# A minibinder against a Symbiobacterium nitrate reductase component

The starting design is an 89-residue minibinder, modelled with a helix and a strand lying against its target, a nitrate reductase component from Symbiobacterium.

Target sequence: MVISGLVFQCDPARVEAVAARLAGVPGLSDITPGGRPGYLVGVLESPGTEASVRTLDHLRAIPGVYSVLPAYIQSVEEDRT

Starting design: SKYPSIKEAVFEPESDDTYVVRFYMEDENGEKVEVAEFELDKKDRKFSLEIYENSEVLKKLDPEELKKVKSEIINYIKKVIRKFALELQ

The predicted pose of the binder on its target:
Amino acid sequence: MVISGLVFQCDPARVEAVAARLAGVPGLSDITPGGRPGYLVGVLESPGTEASVRTLDHLRAIPGVYSVLPAYIQSVEEDRT
Amino acid sequence: SKYPSIKEAVFEPESDDTYVVRFYMEDENGEKVEVAEFELDKKDRKFSLEIYENSEVLKKLDPEELKKVKSEIINYIKKVIRKFALELQ
Repeated sequence: MVISGLVFQCDPARVEAVAARLAGVPGLSDITPGGRPGYLVGVLESPGTEASVRTLDHLRAIPGVYSVLPAYIQSVEEDRT
Repeated sequence: SKYPSIKEAVFEPESDDTYVVRFYMEDENGEKVEVAEFELDKKDRKFSLEIYENSEVLKKLDPEELKKVKSEIINYIKKVIRKFALELQ
């Protein structure tokens, strides 16, 4: 499982429409407006690295999205004593 | 028998660039047991999560109970990750 913190840079005029579109993306949660016009943040949970990359490519193709930056990323493992 | 749940999550800074969340459950004696640790490094933009499945409390859980406890932990760390992602813009 891969968990990523994401920063979205969007067209300020479209940011609400982008946020509405993001609400339907599987594994994407905690969508929140950033402190600057056109910015959003969110958290993406994916089953693995390839799924994460495919979702990021999809997000970058959404009309009004200029960029998507994965800021905090890690594979989450369930081991250790 | 009750569904076991996280009793406490302790969020604290370890340094200017590092934050830790320690997750606790109670054992059969009411004693707190650390069951997971999440650490976030702002400088390197990385985090780690360790779930102590062999701990006194977690090793006794059935698979469905363990899955639910893991989900509680994951949901908490997602909110922490969002908090620090907000700081980057």

The binder's helix covers target Ile3, Val41 and Val43, and its Lys78 forms a salt bridge with target Glu45. The binder's fourth strand follows the target from Tyr72 to Arg80. All structures and binding changes here are computed predictions, unconfirmed by measurement.

## The fourth strand and its surroundings

Problem: Would the binder replacements Lys42Gln/Ile51Pro/Gln89Arg disrupt binding?

Solution: Yes, predicted binding is severely disrupted. Binder Gln89 originally touches target Gly34 and Tyr39 and hydrogen-bonds to the Gly35 backbone, while binder Lys42 and Ile51 only graze the target. The variant cannot be placed reliably. Proline may distort the fourth strand, but no replacement is isolated.

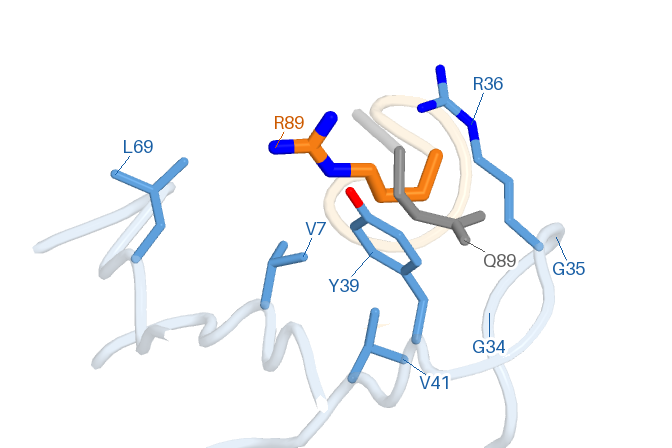
Gln89Arg near target Gly34, Gly35 and Tyr39, with the old side chain gray, the new one orange and target residues blue. In every panel, a dashed line is a polar contact in that particular model; the text goes by what most predictions agree on, which may be fewer bonds.

Problem: Where does Leu49Gly stand relative to the best design so far?

Solution: Far behind the starting design, as modelled. Leucine in the fourth strand rests against target Val76, whereas glycine only brushes Gln74. Binder Phe47 also leaves target Ile3 and Tyr72, suggesting wider loosening.

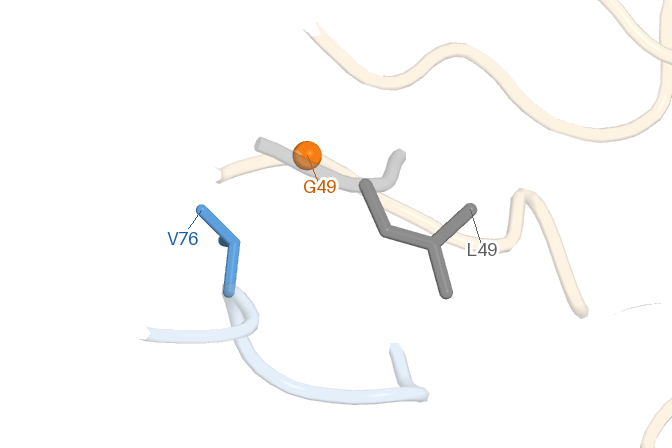
Leu49Gly beside target Val76.

Problem: Which word describes the predicted effect of Arg45Phe?

Solution: Decline, and a steep one. This loop arginine lies against target Tyr72. Phenylalanine could in principle stack there, but no dependable arrangement emerges, so contacts cannot explain the loss.

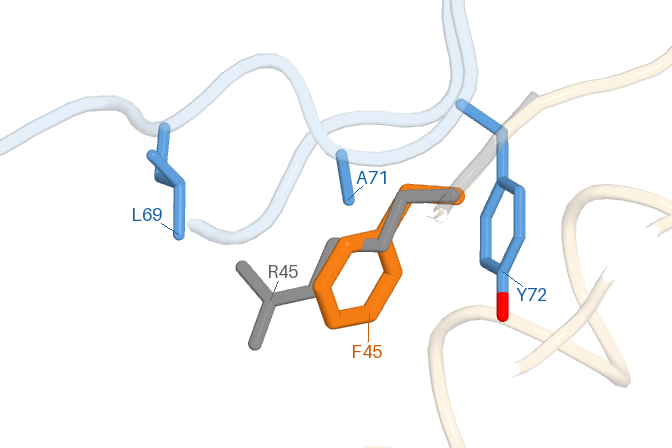
Arg45Phe, overlaid on the earlier design's pose, near target Leu69, Ala71 and Tyr72.

Problem: What is the expected outcome of Leu40Lys/Lys42Pro/Ser48Ile?

Solution: Probably diminished binding. Binder positions 40, in the third strand, and 42, in the following loop, lose touch with target Tyr72, while position 48 grazes target Ile73 instead of Gln74. Binder Arg45 and Phe47 also leave Tyr72, so uncovering that ring may contribute.

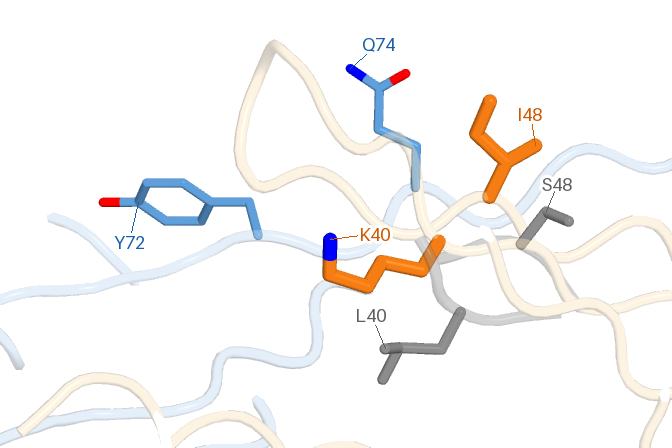
Ser48Ile and Leu40Lys near target Tyr72 and Gln74.

Problem: Would Phe47Ser disrupt binding?

Solution: No, it enhances predicted binding and is carried forward. Phenylalanine contacts target Ile3, Tyr72, Ile73, Gln74 and Val76. Serine instead hydrogen-bonds to Gln74 and the Ile73 backbone, and binder Ser48 and Leu49 gain backbone hydrogen bonds to target Gln74. The small polar residue may let the strand settle more closely.

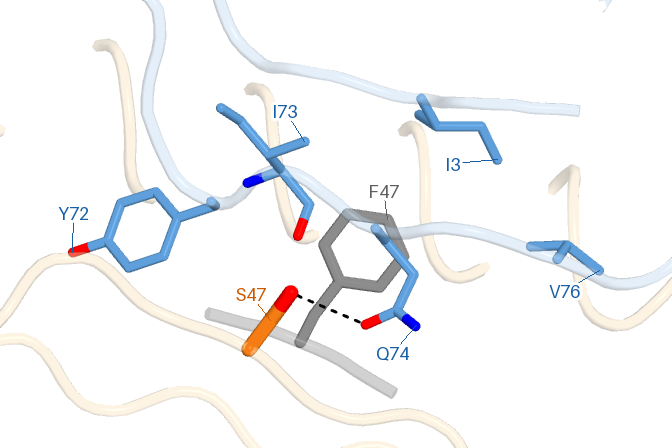
Phe47Ser among target Ile3, Tyr72, Ile73, Gln74 and Val76.

## The helix near target Glu45

Problem: Where does Ser71Arg stand against the best design so far?

Solution: Ahead in the prediction, so it joins Phe47Ser. The helix serine has no lasting target contact, while the longer, positively charged arginine reaches target Glu45. That salt bridge plausibly explains the gain.

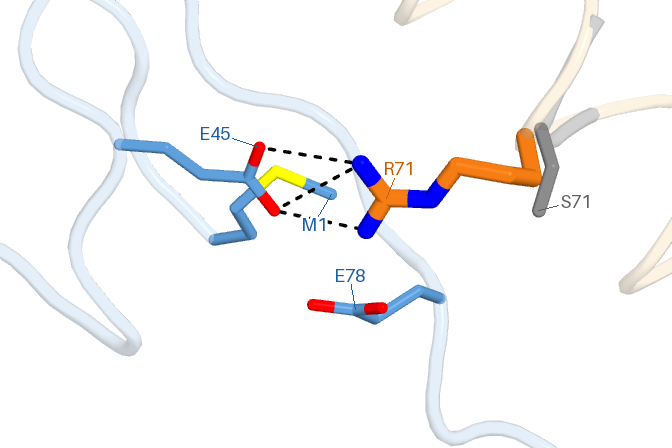
Ser71Arg near target Met1, Glu45 and Glu78.

## The strands facing target Tyr72 to Asp79

Problem: What is predicted for Ala9Val/Lys46Val/Glu50Val?

Solution: Decline, by a wide margin. Before and after, binder strand positions 9 and 50 make no stable target contact, and position 46 only skims target Tyr72. The contacts leave this loss unexplained.

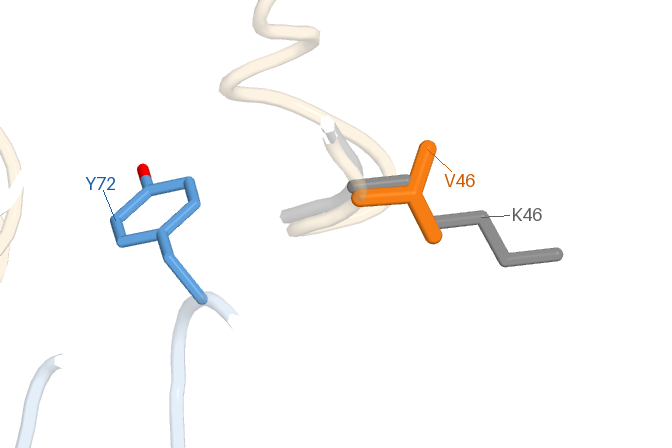
Lys46Val beside target Tyr72.

Problem: What outcome is expected from Leu40Ile/Leu49Gly/Tyr52Arg?

Solution: Probably much weaker binding. Binder position 40 leaves target Tyr72, and the previously unengaged position 52 just reaches target Asp79. Binder Gly49 trades leucine's packing against target Gln74 and Val76 for backbone hydrogen bonds with Ser75 and Glu77, which apparently do not offset the losses.

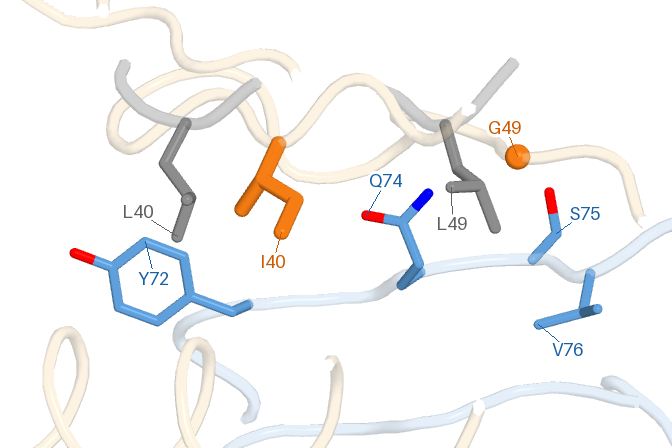
Leu49Gly and Leu40Ile near target Tyr72, Gln74, Ser75 and Val76.

Problem: Would Leu40Ile alone disrupt binding?

Solution: No, predicted binding looks undisturbed, though the replacement is not kept. Isoleucine resembles leucine in size and hydrophobicity, and both rest against target Tyr72.

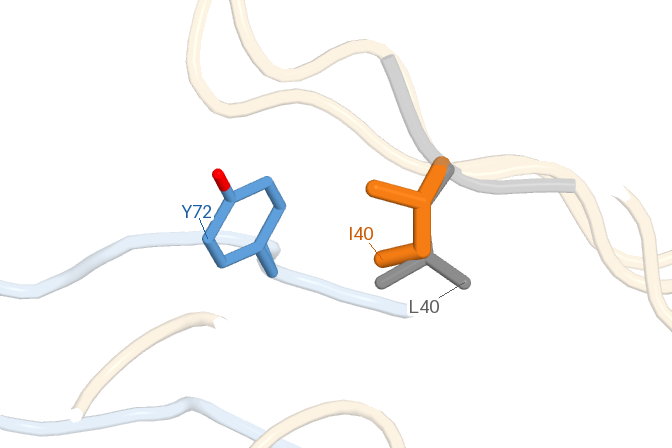
Leu40Ile beside target Tyr72.

Problem: Where does Leu49Gly alone stand, now that the best design so far carries Phe47Ser/Ser71Arg?

Solution: Far behind, by prediction. Glycine again exchanges packing against target Gln74 and Val76 for backbone pairing with Ser75 and Glu77. Binder Arg45 switches its backbone partner from target Tyr72 to Ile73, while binder Lys70 and Ile77 lose target Glu77 and Ile3, respectively. The strand seems to shift at the helix's expense.

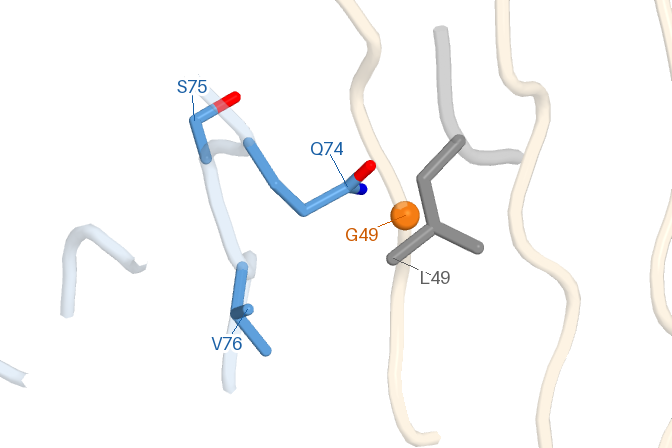
Leu49Gly near target Gln74, Ser75 and Val76.

Problem: Which word sums up the predicted effect of Glu50Val?

Solution: None. Neither side chain at this fourth-strand position engages the target consistently, and the replacement is not kept.

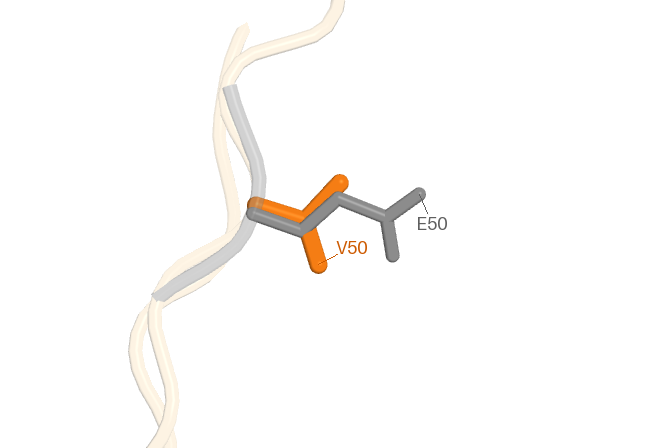
Glu50Val, with no target residue close enough to be drawn.

Problem: What is the expected outcome of Phe38Leu/Leu49His/Arg71Tyr?

Solution: Probably reduced binding. In the third strand, binder Leu38 only grazes target Gln74, which phenylalanine covers. Binder His49 still contacts target Gln74 and Val76, but binder Tyr71 loses the salt bridge to target Glu45. That loss is a plausible contributor, though not isolated here.

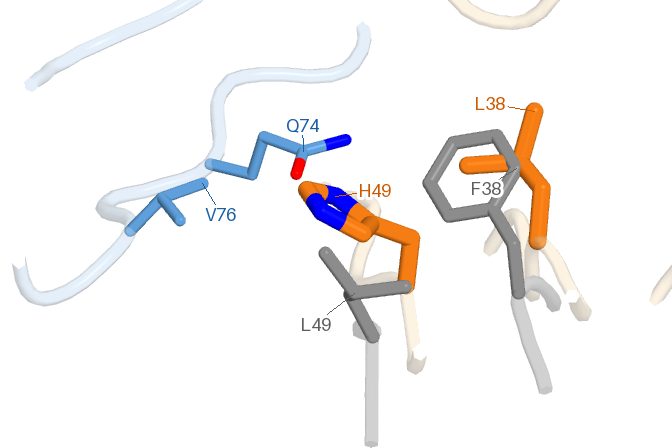
Leu49His and Phe38Leu near target Gln74 and Val76.

## The helix face and the adjoining strand

Problem: Would Ala85Leu disrupt binding?

Solution: Yes, the predicted disruption is large. The helix alanine sits lightly over target Gly5, Val7, Val41 and Tyr72. Leucine presses against Gly5, Val41 and Tyr72, but backbone hydrogen bonds from binder Arg45 and Leu49 disappear. Its bulk may wedge the partners apart.

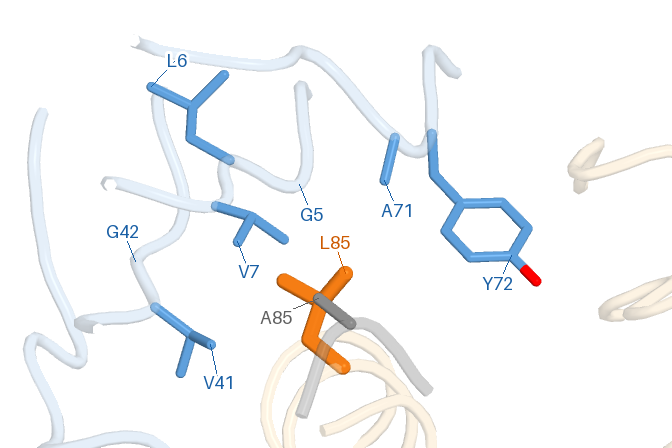
Ala85Leu among target Gly5, Val7, Val41 and Tyr72.

Problem: Where does Lys78Thr/Phe84Lys/Leu86Met stand against the best design so far?

Solution: Far behind in the prediction, with no trustworthy bound arrangement. Beforehand, binder Lys78 lies across target Ile3 and Val43 and pairs with Glu45, while binder Phe84 and Leu86 cover target Tyr72 and Val41, respectively. Both charge pairing and hydrophobic packing probably suffer, but the blame cannot be apportioned.

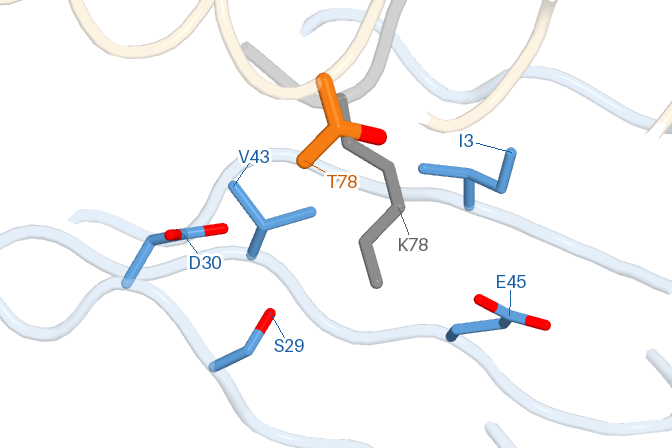
Lys78Thr near target Ile3, Val43 and Glu45.

Problem: What is predicted for Leu49Gly/Glu50Val/Ile81Leu?

Solution: Improvement, and all three are carried forward. Binder Gly49 swaps leucine's packing for backbone pairing with target Ser75 and Glu77, and binder Val50 now touches target Asp79. In the helix, position 81 moves from target Tyr72 to Ile3. Since Leu49Gly alone is harmful and Glu50Val alone neutral, Leu81 may help the helix accommodate the shifted strand, but only the combination earns credit.

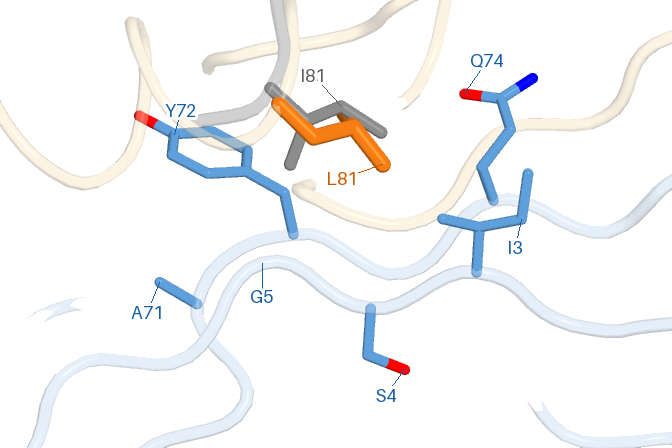
Ile81Leu near target Ile3, Tyr72 and Gln74.

Problem: What outcome is expected from Gly49Asp?

Solution: Probably greatly diminished binding. Glycine's backbone bonds to target Ser75 and Glu77 vanish, leaving aspartate in faint contact with Gln74 and Ser75. Binder Phe38 also loses target Val76. A charged side chain seems hard to fit into this close pairing.

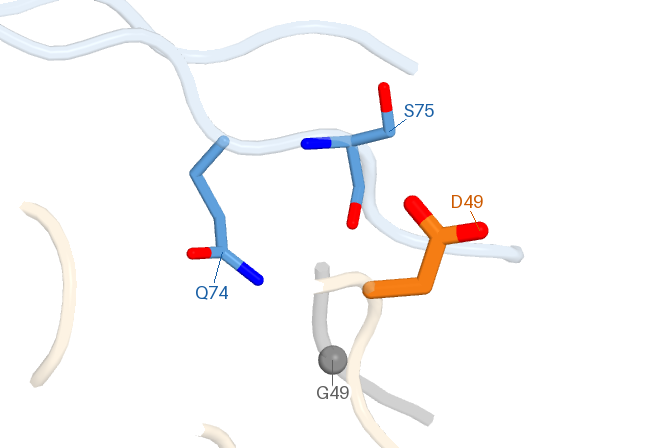
Gly49Asp near target Gln74 and Ser75.

## The whole interface

The best design overall carries Phe47Ser/Leu49Gly/Glu50Val/Ser71Arg/Ile81Leu. It is predicted to bind far better than the start, with a confidently modelled interface.

Final design: SKYPSIKEAVFEPESDDTYVVRFYMEDENGEKVEVAEFELDKKDRKSSGVIYENSEVLKKLDPEELKKVKREIINYIKKVLRKFALELQ

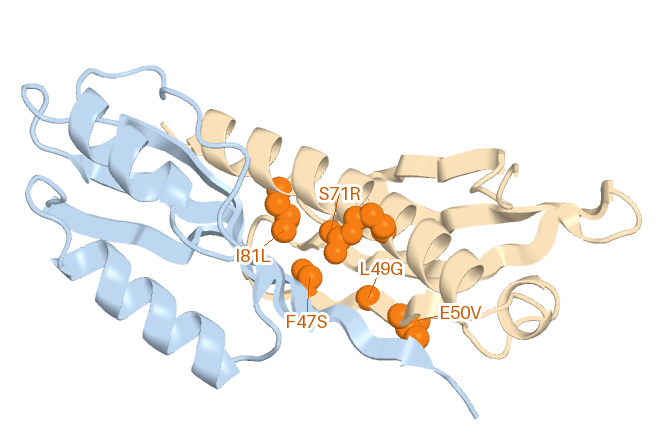
The final complex, with the target pale blue, the binder pale orange and side chains that differ from the start as orange spheres.

The predictions favor a binder whose backbone, from Arg45 to Asn54, pairs with target Ile73, Ser75, Glu77 and Asp79. Small, polar serine suits binder position 47. Glycine at 49 is favored only alongside Val50 and Leu81; in the other backgrounds tried, leucine does better.

On the binder's helix, they favor positive side chains at 71 and 78 facing target Glu45. Hydrophobic residues at binder positions 74, 77 and 81 cover target Ile3, those at 84 and 88 cover target Tyr72, and a small Ala85 joins Leu86 over target Val41.

The predictions argue against bulk at binder position 85, phenylalanine at 45 and aspartate at 49. They also caution against trusting a new local contact without checking what it costs elsewhere, because the strand and helix apparently have to fit this target together.